The target is an NYN domain-containing protein from Actinomycetes.

Target sequence, possibly a single domain: MSESGGTPPPRVLLVWDAPNMDMSLGSLLGARPTSTFRPRFDAVGRWLLDLAGPEATAEATVFTNVVPGSTEVVRPWVEALRNVGFAVFAKPKTTEDSDVDEDMLRHIQLRADEGVLRHVVVASGDGRAFREPLEELVAKGAGVTVIGFREYATFALNSEVLEFVDLEDIDGVFREPLPRMTLDTLPDGGAWLPPFRSLRSLLDPRR

Starting nanobody, numbered sequentially along its chain: QVQLQESGGGLVQPGGSLRLSCAASGTSSGFNIAGWYRQAPGKERELVASIKRNGTTYYAESVEGRFTISRDNVKNTLYLQMNSLKPEDTAMYYCRDFYYGSWGQGTQVTVSS

Backbone model:
């Protein structure tokens, strides 16, 4: 027997592009992030609950790929996310170009088809994948917020209709301000500054 | 959260004008992006116009050149000036705060002779 009745509450949905966000963070730091500089997902979750308020259901999912044979490396991180209350979508990384963009968009659409999707929060800097679908959601009456790093959120900052929130502006997500690798702070041995986006993005003139 | 109160709707003849207002309360800073949606009977709700705190605007193609959105950041009030109204503009008009996703209760605009 189902106990549900009446109209389900509106949903506030967070979808987090883990590969993209980790790459962006590494680019800011100029190195692979250590655990000290990774975002605290309990703080992200509390922020999402505040956004939802008492009248909406908050749901958060981290989307990631996993290199085959490396499950023991990622298991503690996945378990920590689940203990906070985040769902995790994981799929095998089968090529260097593997990503989770289509899986994230499919999940957003599924939740939109199931009921009232009041707000979508997308953690990604991938304007090629997300700008147009997200702007369509706004046009249809969903709220849309992009969260991430200002340096890698040009599509949201330039949009006439997308909200942007810098993760460093969310209380408690980072313990202290992120040290940025900049041209003003180069080590004597030099630093690699990874590209902001793939060279393949040059094949899409909408950027 | 933000509470929104629309006003300014009514009955008007084709070619006429109306000015909608939306007062925001509940936060001291006001909203960052806000806008107006409309929903005609039997149709989906659609975004009509929006404005950022910095003044950047968006207009749906169907209203461009006829409607003007503006805001007063001191009064925390959003406005929609609607000129050259047509029967197809008949709808319930809703104010919205984009950050919290809050909606007002709506104000009816009816354009008929």
């Amino acid at each position: 027997m189902s106990e549900s009745g009446g109209t389900p509450p509106p949903r506030v949905l967070l979808v987090w592009d883990a590969p993209n966000m980790d790459m962006s963070l590494g680019s800011l730091l100029g190195a692979r992030p250590t655990s000290t500089f990774r975002p605290r997902f309990d703080a992200v979750g509390r922020w999402l609950l505040d956004l939802a308020g008492p009248e909406a259901t908050a749901e958060a999912t981290v989307f990631t790929n996993v290199v085959p044979g490396s499950t023991e490396v990622v298991r503690p991180w996945v378990e920590a996310l689940r203990n906070v209350g985040f769902a995790v979508f994981a799929k095998p990384k089968t090529t260097e170009d593997s990503d989770v963009d289509e899986d994230m968009l499919r999940h957003i659409q599924l939740r939109a088809d199931e009921g009232v999707l009041r707000h979508v929060v997308v953690a990604s800097g991938d304007g090629r994948a997300f700008r147009e679908p997200l702007e369509e959601l706004v046009a249809k009456g969903a709220g849309v917020t992009v969260i991430g790093f200002r340096e890698y959120a040009t599509f949201a900052l330039n949009s006439e209709v997308l909200e942007f929130v810098d993760l460093e502006d969310i209380d408690g997500v980072f313990r202290e301000p992120l040290p940025r690798m900049t041209l003003d702070t180069l080590p004597d041995g030099g630093a690699w500054l990874p590209p902001f986006r793939s060279l393949r993005s040059l094949l899409d003139p909408r950027r | 959260q933000v509470q929104l109160q629309e006003s300014g709707g009514g009955l008007v003849q084709p070619g006429g004008s109306l000015r909608l207002s939306c007062a925001a309360s509940g936060t001291s800073s006001g909203f960052n992006i806000a806008g107006w949606y409309r929903q005609a009977p039997g149709k989906e709700r659609e975004l009509v116009a929006s404005i950022k705190r910095n003044g950047t605007t968006y207009y749906a193609e169907s209203v461009e050149g006829r409607f003007t959105i503006s805001r007063d950041n001191v009064k925390n009030t959003l406005y929609l000036q609607m000129n050259s109204l047509k029967p197809e503009d008949t709808a319930m008009y809703y104010c919205r705060d984009f950050y919290y996703g809050s909606w007002g209760q709506g104000t009816q605009v009816t354009v008929s002779s």

All the structures and binding outcomes here are computed, and none has been measured.

## Variant 1: N32V+K52I

What happens when the binder's polar N32 and K52 become valine and isoleucine?

The pair is predicted to impair binding severely. N32, in CDR1, hydrogen-bonds to target E163, while K52, in CDR2, bonds to the backbone of target L157 and S159. Hydrocarbon side chains cannot make these bonds, which may explain the loss, though neither replacement is tested alone. The starting design remains the parent, the best design so far.

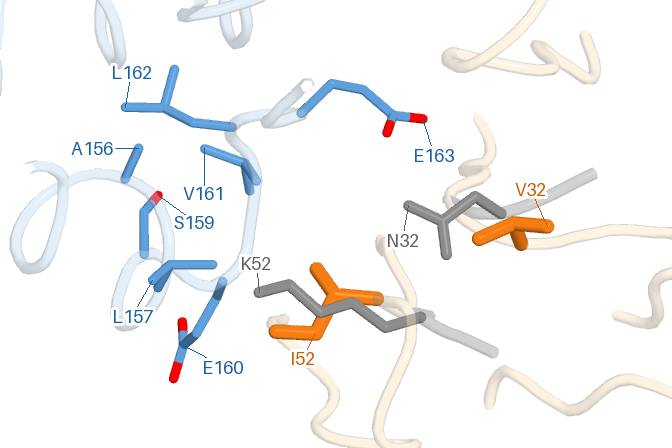
N32V+K52I is laid onto the parent's pose near target L157, S159 and E163, with old side chains gray, new ones orange and target residues blue. Only one of the repeated predictions is pictured each time, with dashes for its possible hydrogen bonds; the description keeps to bonds found in a majority of the models.

## Variant 2: Y100L

How does leucine compare with tyrosine at binder position 100, in CDR3?

It is expected to reduce affinity. Y100 only grazes target L51 and R118, and the variant cannot be placed reliably, so the contacts do not explain the loss.

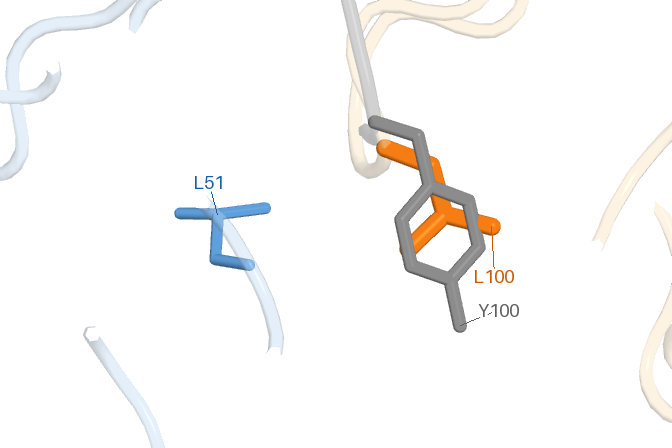
Y100L is shown beside target L51.

## Variant 3: I33K+Y58D

What follows from putting charges at binder positions 33 and 58?

This variant is predicted to bind much more weakly. I33 rests against target L162 and E163, and its backbone hydrogen-bonds to E163. The ring of Y58 covers target E160 and V161. Both replacements probably sacrifice nonpolar packing, and aspartate may also be repelled by E160.

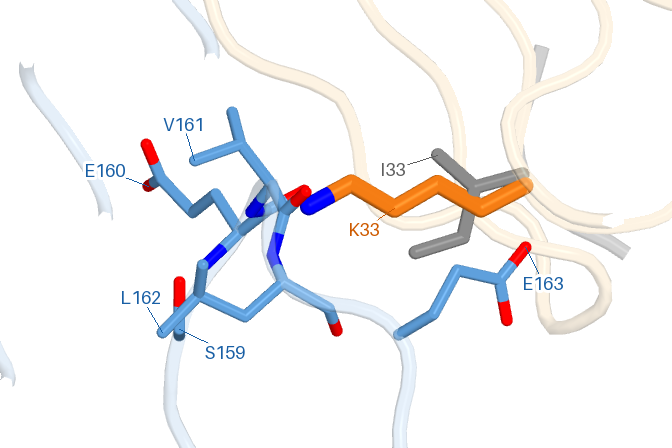
I33K is overlaid on the parent's pose near target V161, L162 and E163.

## Variant 4: Y99K

What does lysine do in place of the binder's CDR3 residue Y99?

Predicted binding is essentially unchanged, and the parent stays. Y99 hydrogen-bonds to target W47, packs against W47, E163 and V165, and bonds to E163 through its own backbone. Lysine merely brushes target L51, H119 and E163. The tyrosine's contacts therefore seem dispensable, although a positive charge near E163 may offer some compensation.

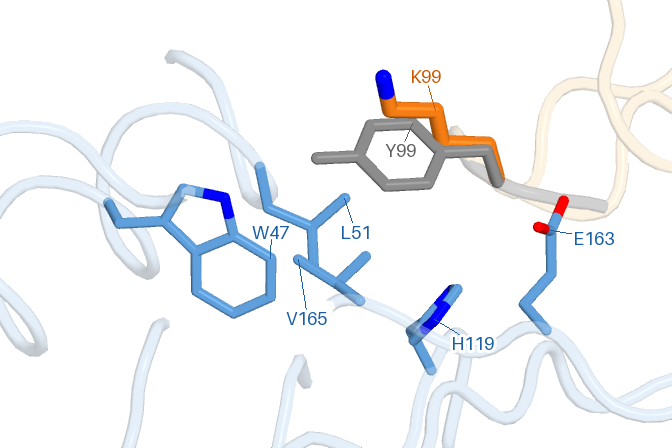
Y99K is shown among target W47, L51, H119, E163 and V165.

## Variant 5: K52S+R96K

How does the binder fare with serine at 52 and lysine at 96?

The combination is computed to be highly unfavorable. K52 reaches the target backbone at L157 and S159, and R96, in CDR3, reaches it at R118, G141 and A142. Serine is probably too short to span the gap, while lysine keeps arginine's charge without its broad array of hydrogen-bond donors. Either could be responsible.

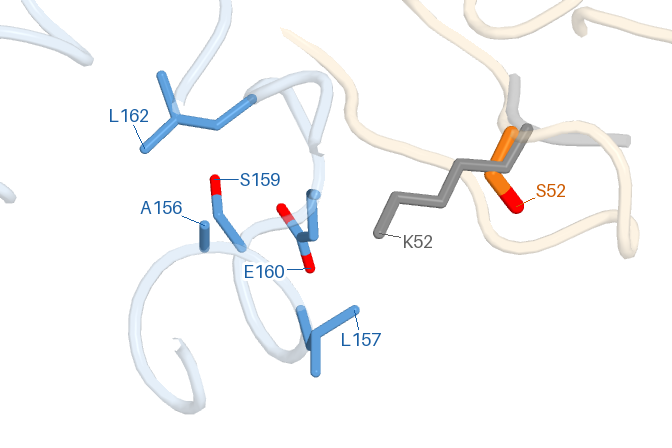
K52S is superimposed on the parent's pose beside target L157, S159 and E160.

## Variant 6: N32H

What is the effect of histidine alone at binder position 32?

N32H is expected to reduce affinity sharply. Asparagine both touches and hydrogen-bonds to target E163, whereas the variant has no dependable bound arrangement. Histidine can also form hydrogen bonds, so the size or geometry of the small amide may matter more than polarity alone.

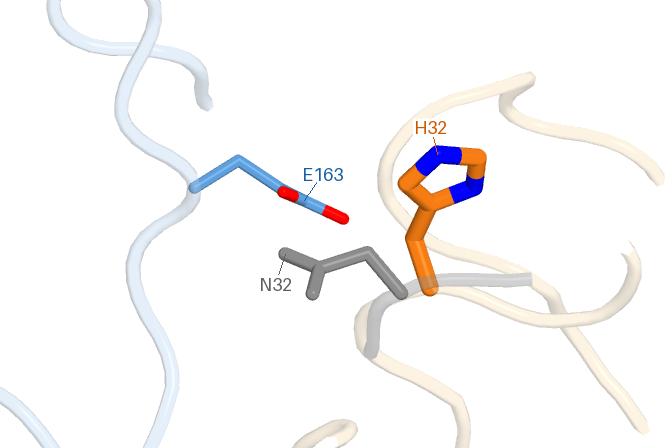
N32H is laid onto the parent's pose next to target E163.

## Variant 7: Y99L

How does leucine perform at binder position 99?

It is predicted to impair binding, and its placement is uncertain. Leucine cannot make tyrosine's hydrogen bond to target W47, but lysine gave up that bond at no predicted cost. Perhaps a branched, wholly nonpolar side chain suits the surroundings of target E163 less well than one with a polar tip.

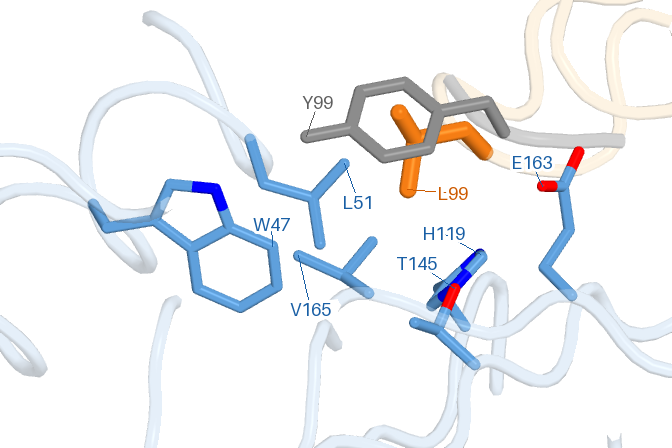
Y99L is shown with target W47, E163, V165 and their neighbors.

## Variant 8: F98M+Y99F

What comes of changing the binder's adjacent F98 and Y99 to methionine and phenylalanine?

Together they are expected to hurt considerably. F98 lies against target V138 and E163, and methionine exchanges its flat ring for a flexible chain. Y99F removes the hydroxyl that can bond to target W47. The tolerance of Y99K casts suspicion on F98M, but Y99L shows that a nonpolar residue at 99 can also be costly.

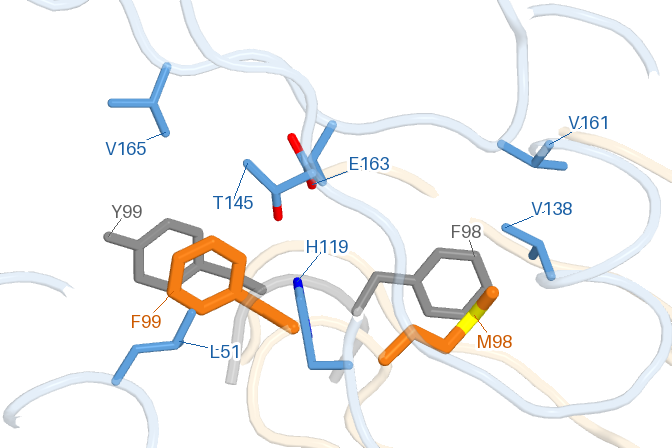
F98M+Y99F is shown near target V138, V161, E163 and V165.

## Variant 9: Y58T

What if the binder's CDR2 residue Y58 becomes threonine?

The variant is predicted to bind far more weakly. Threonine retains a hydroxyl but lacks the ring that lies across target E160 and V161. No reliable new contacts emerge, and this single replacement suggests that tyrosine's reach and broad surface are what count.

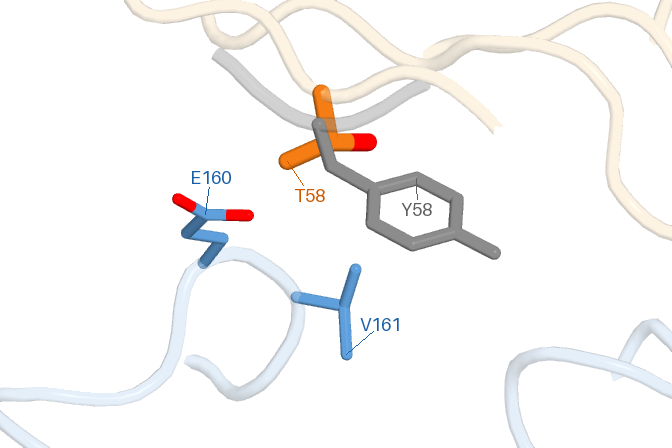
Y58T is shown beside target E160 and V161.

## Variant 10: F98W+G101N

How does CDR3 respond to tryptophan at 98 and asparagine at 101?

The pair is computed to be strongly unfavorable. Tryptophan may be too large for the space where binder F98 meets target V138 and E163. Binder G101 has no lasting target contact, but replacing glycine could restrict the loop's shape. The two effects cannot be separated here.

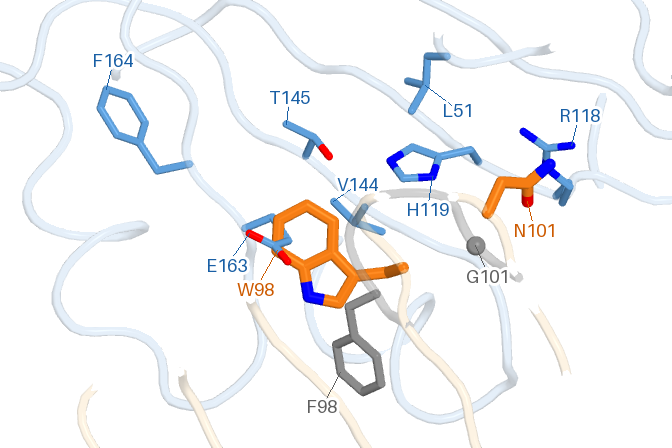
F98W+G101N is overlaid on the parent's pose near target R118, H119, T145 and E163.

## Variant 11: Y58K+Y100R

What happens when the binder's Y58 and Y100 become lysine and arginine?

These replacements are expected to reduce affinity greatly. Lysine could in principle pair with target E160, but it removes the ring covering E160 and V161. Arginine puts a positive charge where Y100 lightly touched target R118. Lost packing would fit the Y58T result, and repulsion may add to it.

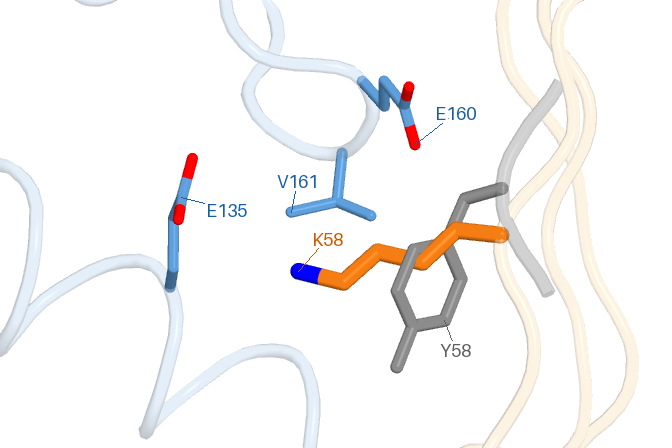
Y58K is shown with target E135, E160 and V161.

## Variant 12: S28T+N54D

What do threonine at 28 in CDR1 and aspartate at 54 in CDR2 do together?

They are predicted to improve binding, and this variant becomes the parent. Neither position contacts the target consistently, before or after, and binder Y99 stops packing against target W47. The contacts do not account for the gain. An effect on loop shape is possible, from either replacement or both.

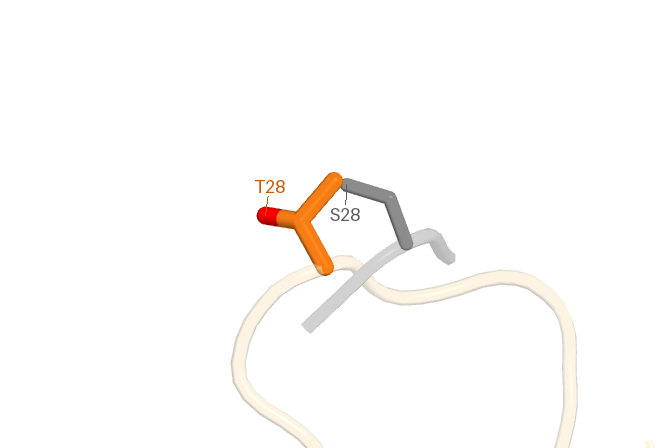
S28T is shown with no target residue close enough to draw.

## Variant 13: N32Y+F98Q

How does the new parent respond to tyrosine at 32 and glutamine at 98?

The variant is predicted to bind more weakly. Y32 leans on target E163 without asparagine's hydrogen bond. F98 packed against target V138, V161 and E163, whereas Q98 only skims V138, V161 and nearby residues.

Elsewhere, binder I33 loses its backbone bond to target E163, and binder R96 its bond to target A142. Binder K52 gains a bond to the backbone of target L162 and binder T56 meets target E160, but these apparently do not compensate.

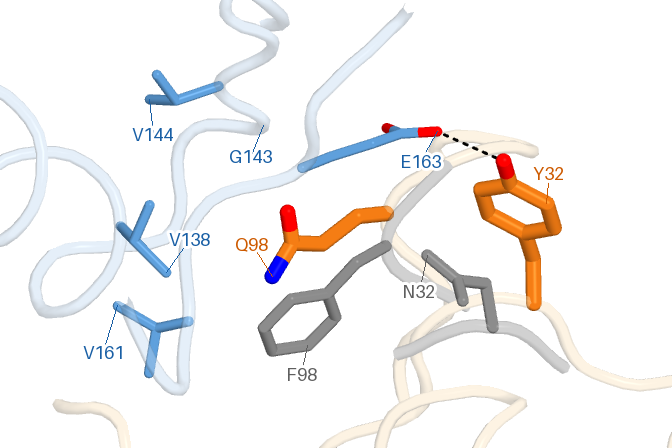
N32Y+F98Q is shown among target V138, G143, V144, V161 and E163.

## Variant 14: R96F+Y99K

What results from phenylalanine at binder position 96 alongside lysine at 99?

The combination is expected to hurt. F96 rests against target A142 and G143 but cannot reproduce arginine's bonds to the backbone of G141 and A142. K99 again makes only glancing contacts. Binder Y100 gains packing with target L51, while binder L47 loses packing with target A139. Since Y99K was neutral in the earlier parent, R96F is the likelier cause.

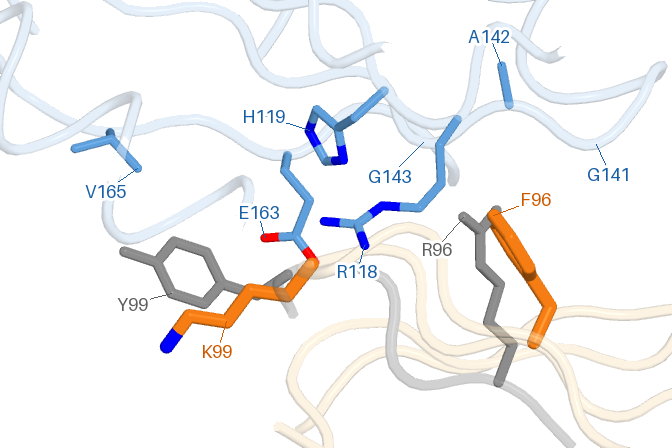
R96F+Y99K is shown near target G141, A142, G143 and E163.

## Variant 15: R96Y+Y99W

What if the same binder positions take tyrosine and tryptophan?

This pair is predicted to impair binding severely, leaving no well-defined complex. Tyrosine's single hydroxyl is probably a poor substitute for arginine at the backbone of target G141 and A142. Tryptophan may also crowd target E163 and V165, where Y99 sits.

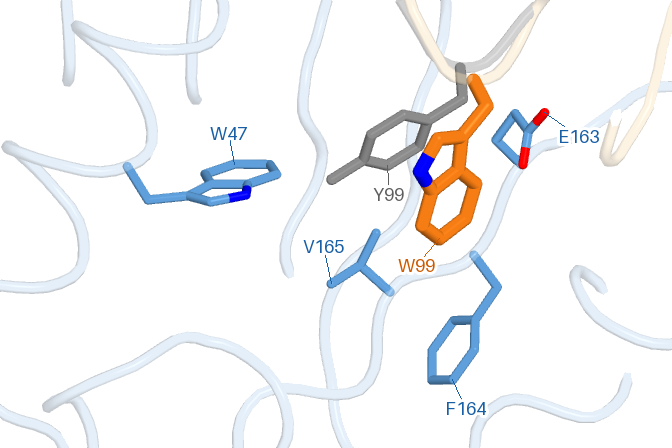
Y99W is superimposed on the parent's pose beside target W47, E163, F164 and V165.

## Variant 16: K52Q+Y58H

How do glutamine at 52 and histidine at 58 serve in CDR2?

They are computed to be very unfavorable together. Glutamine is shorter than lysine and uncharged, so it may engage the backbone of target L157 and S159 poorly. Histidine offers target E160 and V161 a smaller, more polar ring. Both readings fit earlier variants, though the new contacts are unresolved.

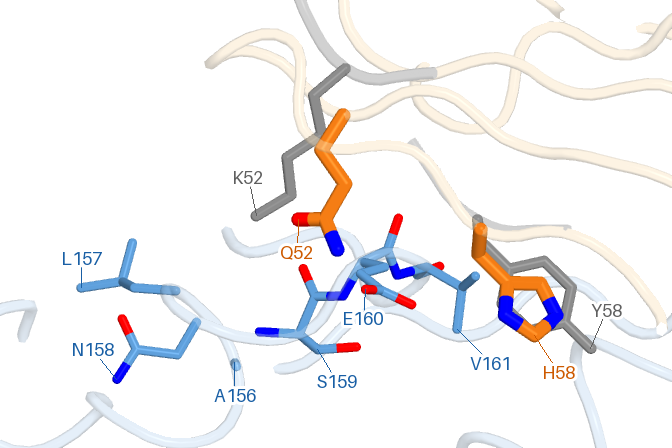
K52Q+Y58H is laid onto the parent's pose near target L157, S159, E160 and V161.

## Variant 17: A34M

What does methionine do in place of the binder's CDR1 residue A34?

A34M is expected to enhance affinity greatly, and it is carried forward. Neither side chain makes a persistent target contact, and binder Y99 loses its packing against target E163, so the contacts leave the gain unexplained. This position usually faces a nanobody's core, where methionine might fill space and steady the neighboring N32 and I33.

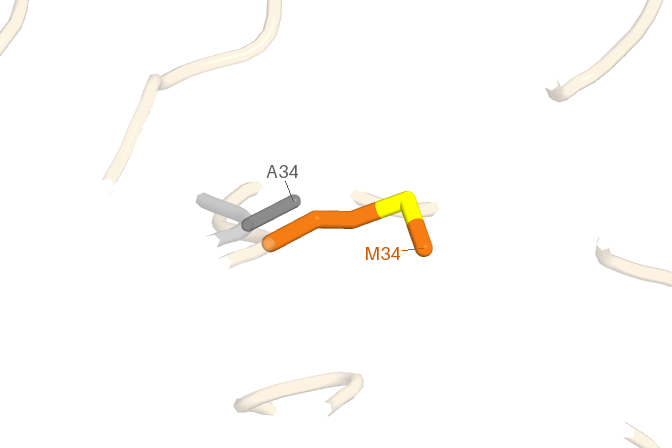
A34M is shown with no target residue within drawing distance.

## Variant 18: I33F+R96I

What follows when the binder takes phenylalanine at 33 and isoleucine at 96?

The variant is predicted to bind much more weakly and is not kept. I33 fits against target V161, L162 and E163, where a larger ring could disturb its backbone bond to E163. Isoleucine at 96 cannot make arginine's bonds to target G141 and A142. Either change could contribute.

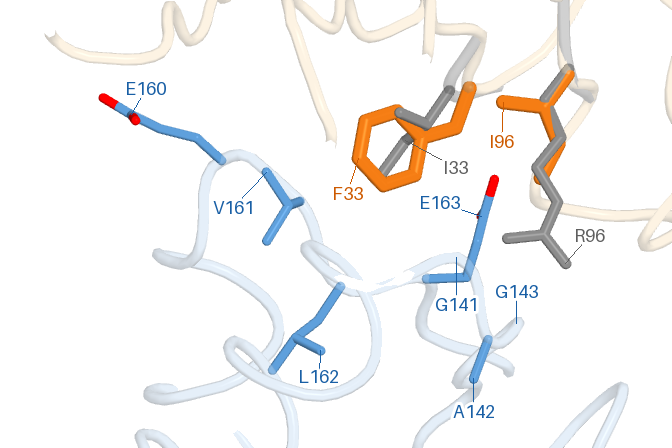
I33F+R96I is overlaid on the parent's pose near target G141, A142, L162 and E163.

## What the predictions favor

The best design carries S28T+N54D+A34M and is predicted to bind far more tightly than the starting nanobody.

Its sequence is: QVQLQESGGGLVQPGGSLRLSCAASGTTSGFNIMGWYRQAPGKERELVASIKRDGTTYYAESVEGRFTISRDNVKNTLYLQMNSLKPEDTAMYYCRDFYYGSWGQGTQVTVSS

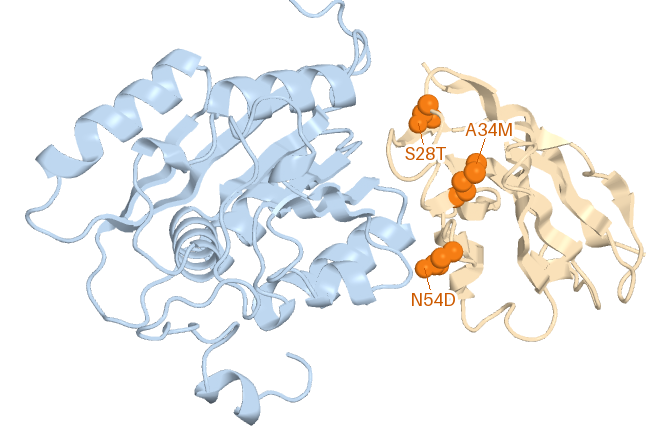
The whole final complex is shown with the target pale blue, the binder pale orange and side chains that differ from the start as orange spheres.

The predictions favor a binder that hydrogen-bonds to this target's exposed backbone. Long, positively charged donors do this at K52, facing target L157 and S159, and at R96, facing target G141 and A142. The binder's framework residues Y37, L47 and W103, never varied, add contacts with target V138, A139 and G141, respectively.

Along target E160 to E163, the favored binder has a small amide at 32, a branched hydrophobic residue at 33, tyrosine at 58 and phenylalanine at 98. Single replacements support this at 32 and 58, while the evidence for 33, 52, 96 and 98 comes from pairs. Binder position 99 accepts tyrosine or lysine better than leucine, and 100 prefers tyrosine to leucine.

The predictions argue against removing the donors at 52 and 96 or resizing the residues at 32, 33, 58 and 98. They favor keeping that contact surface and adding methionine at 34 and the T28 and D54 pair, none of which steadily touches the target.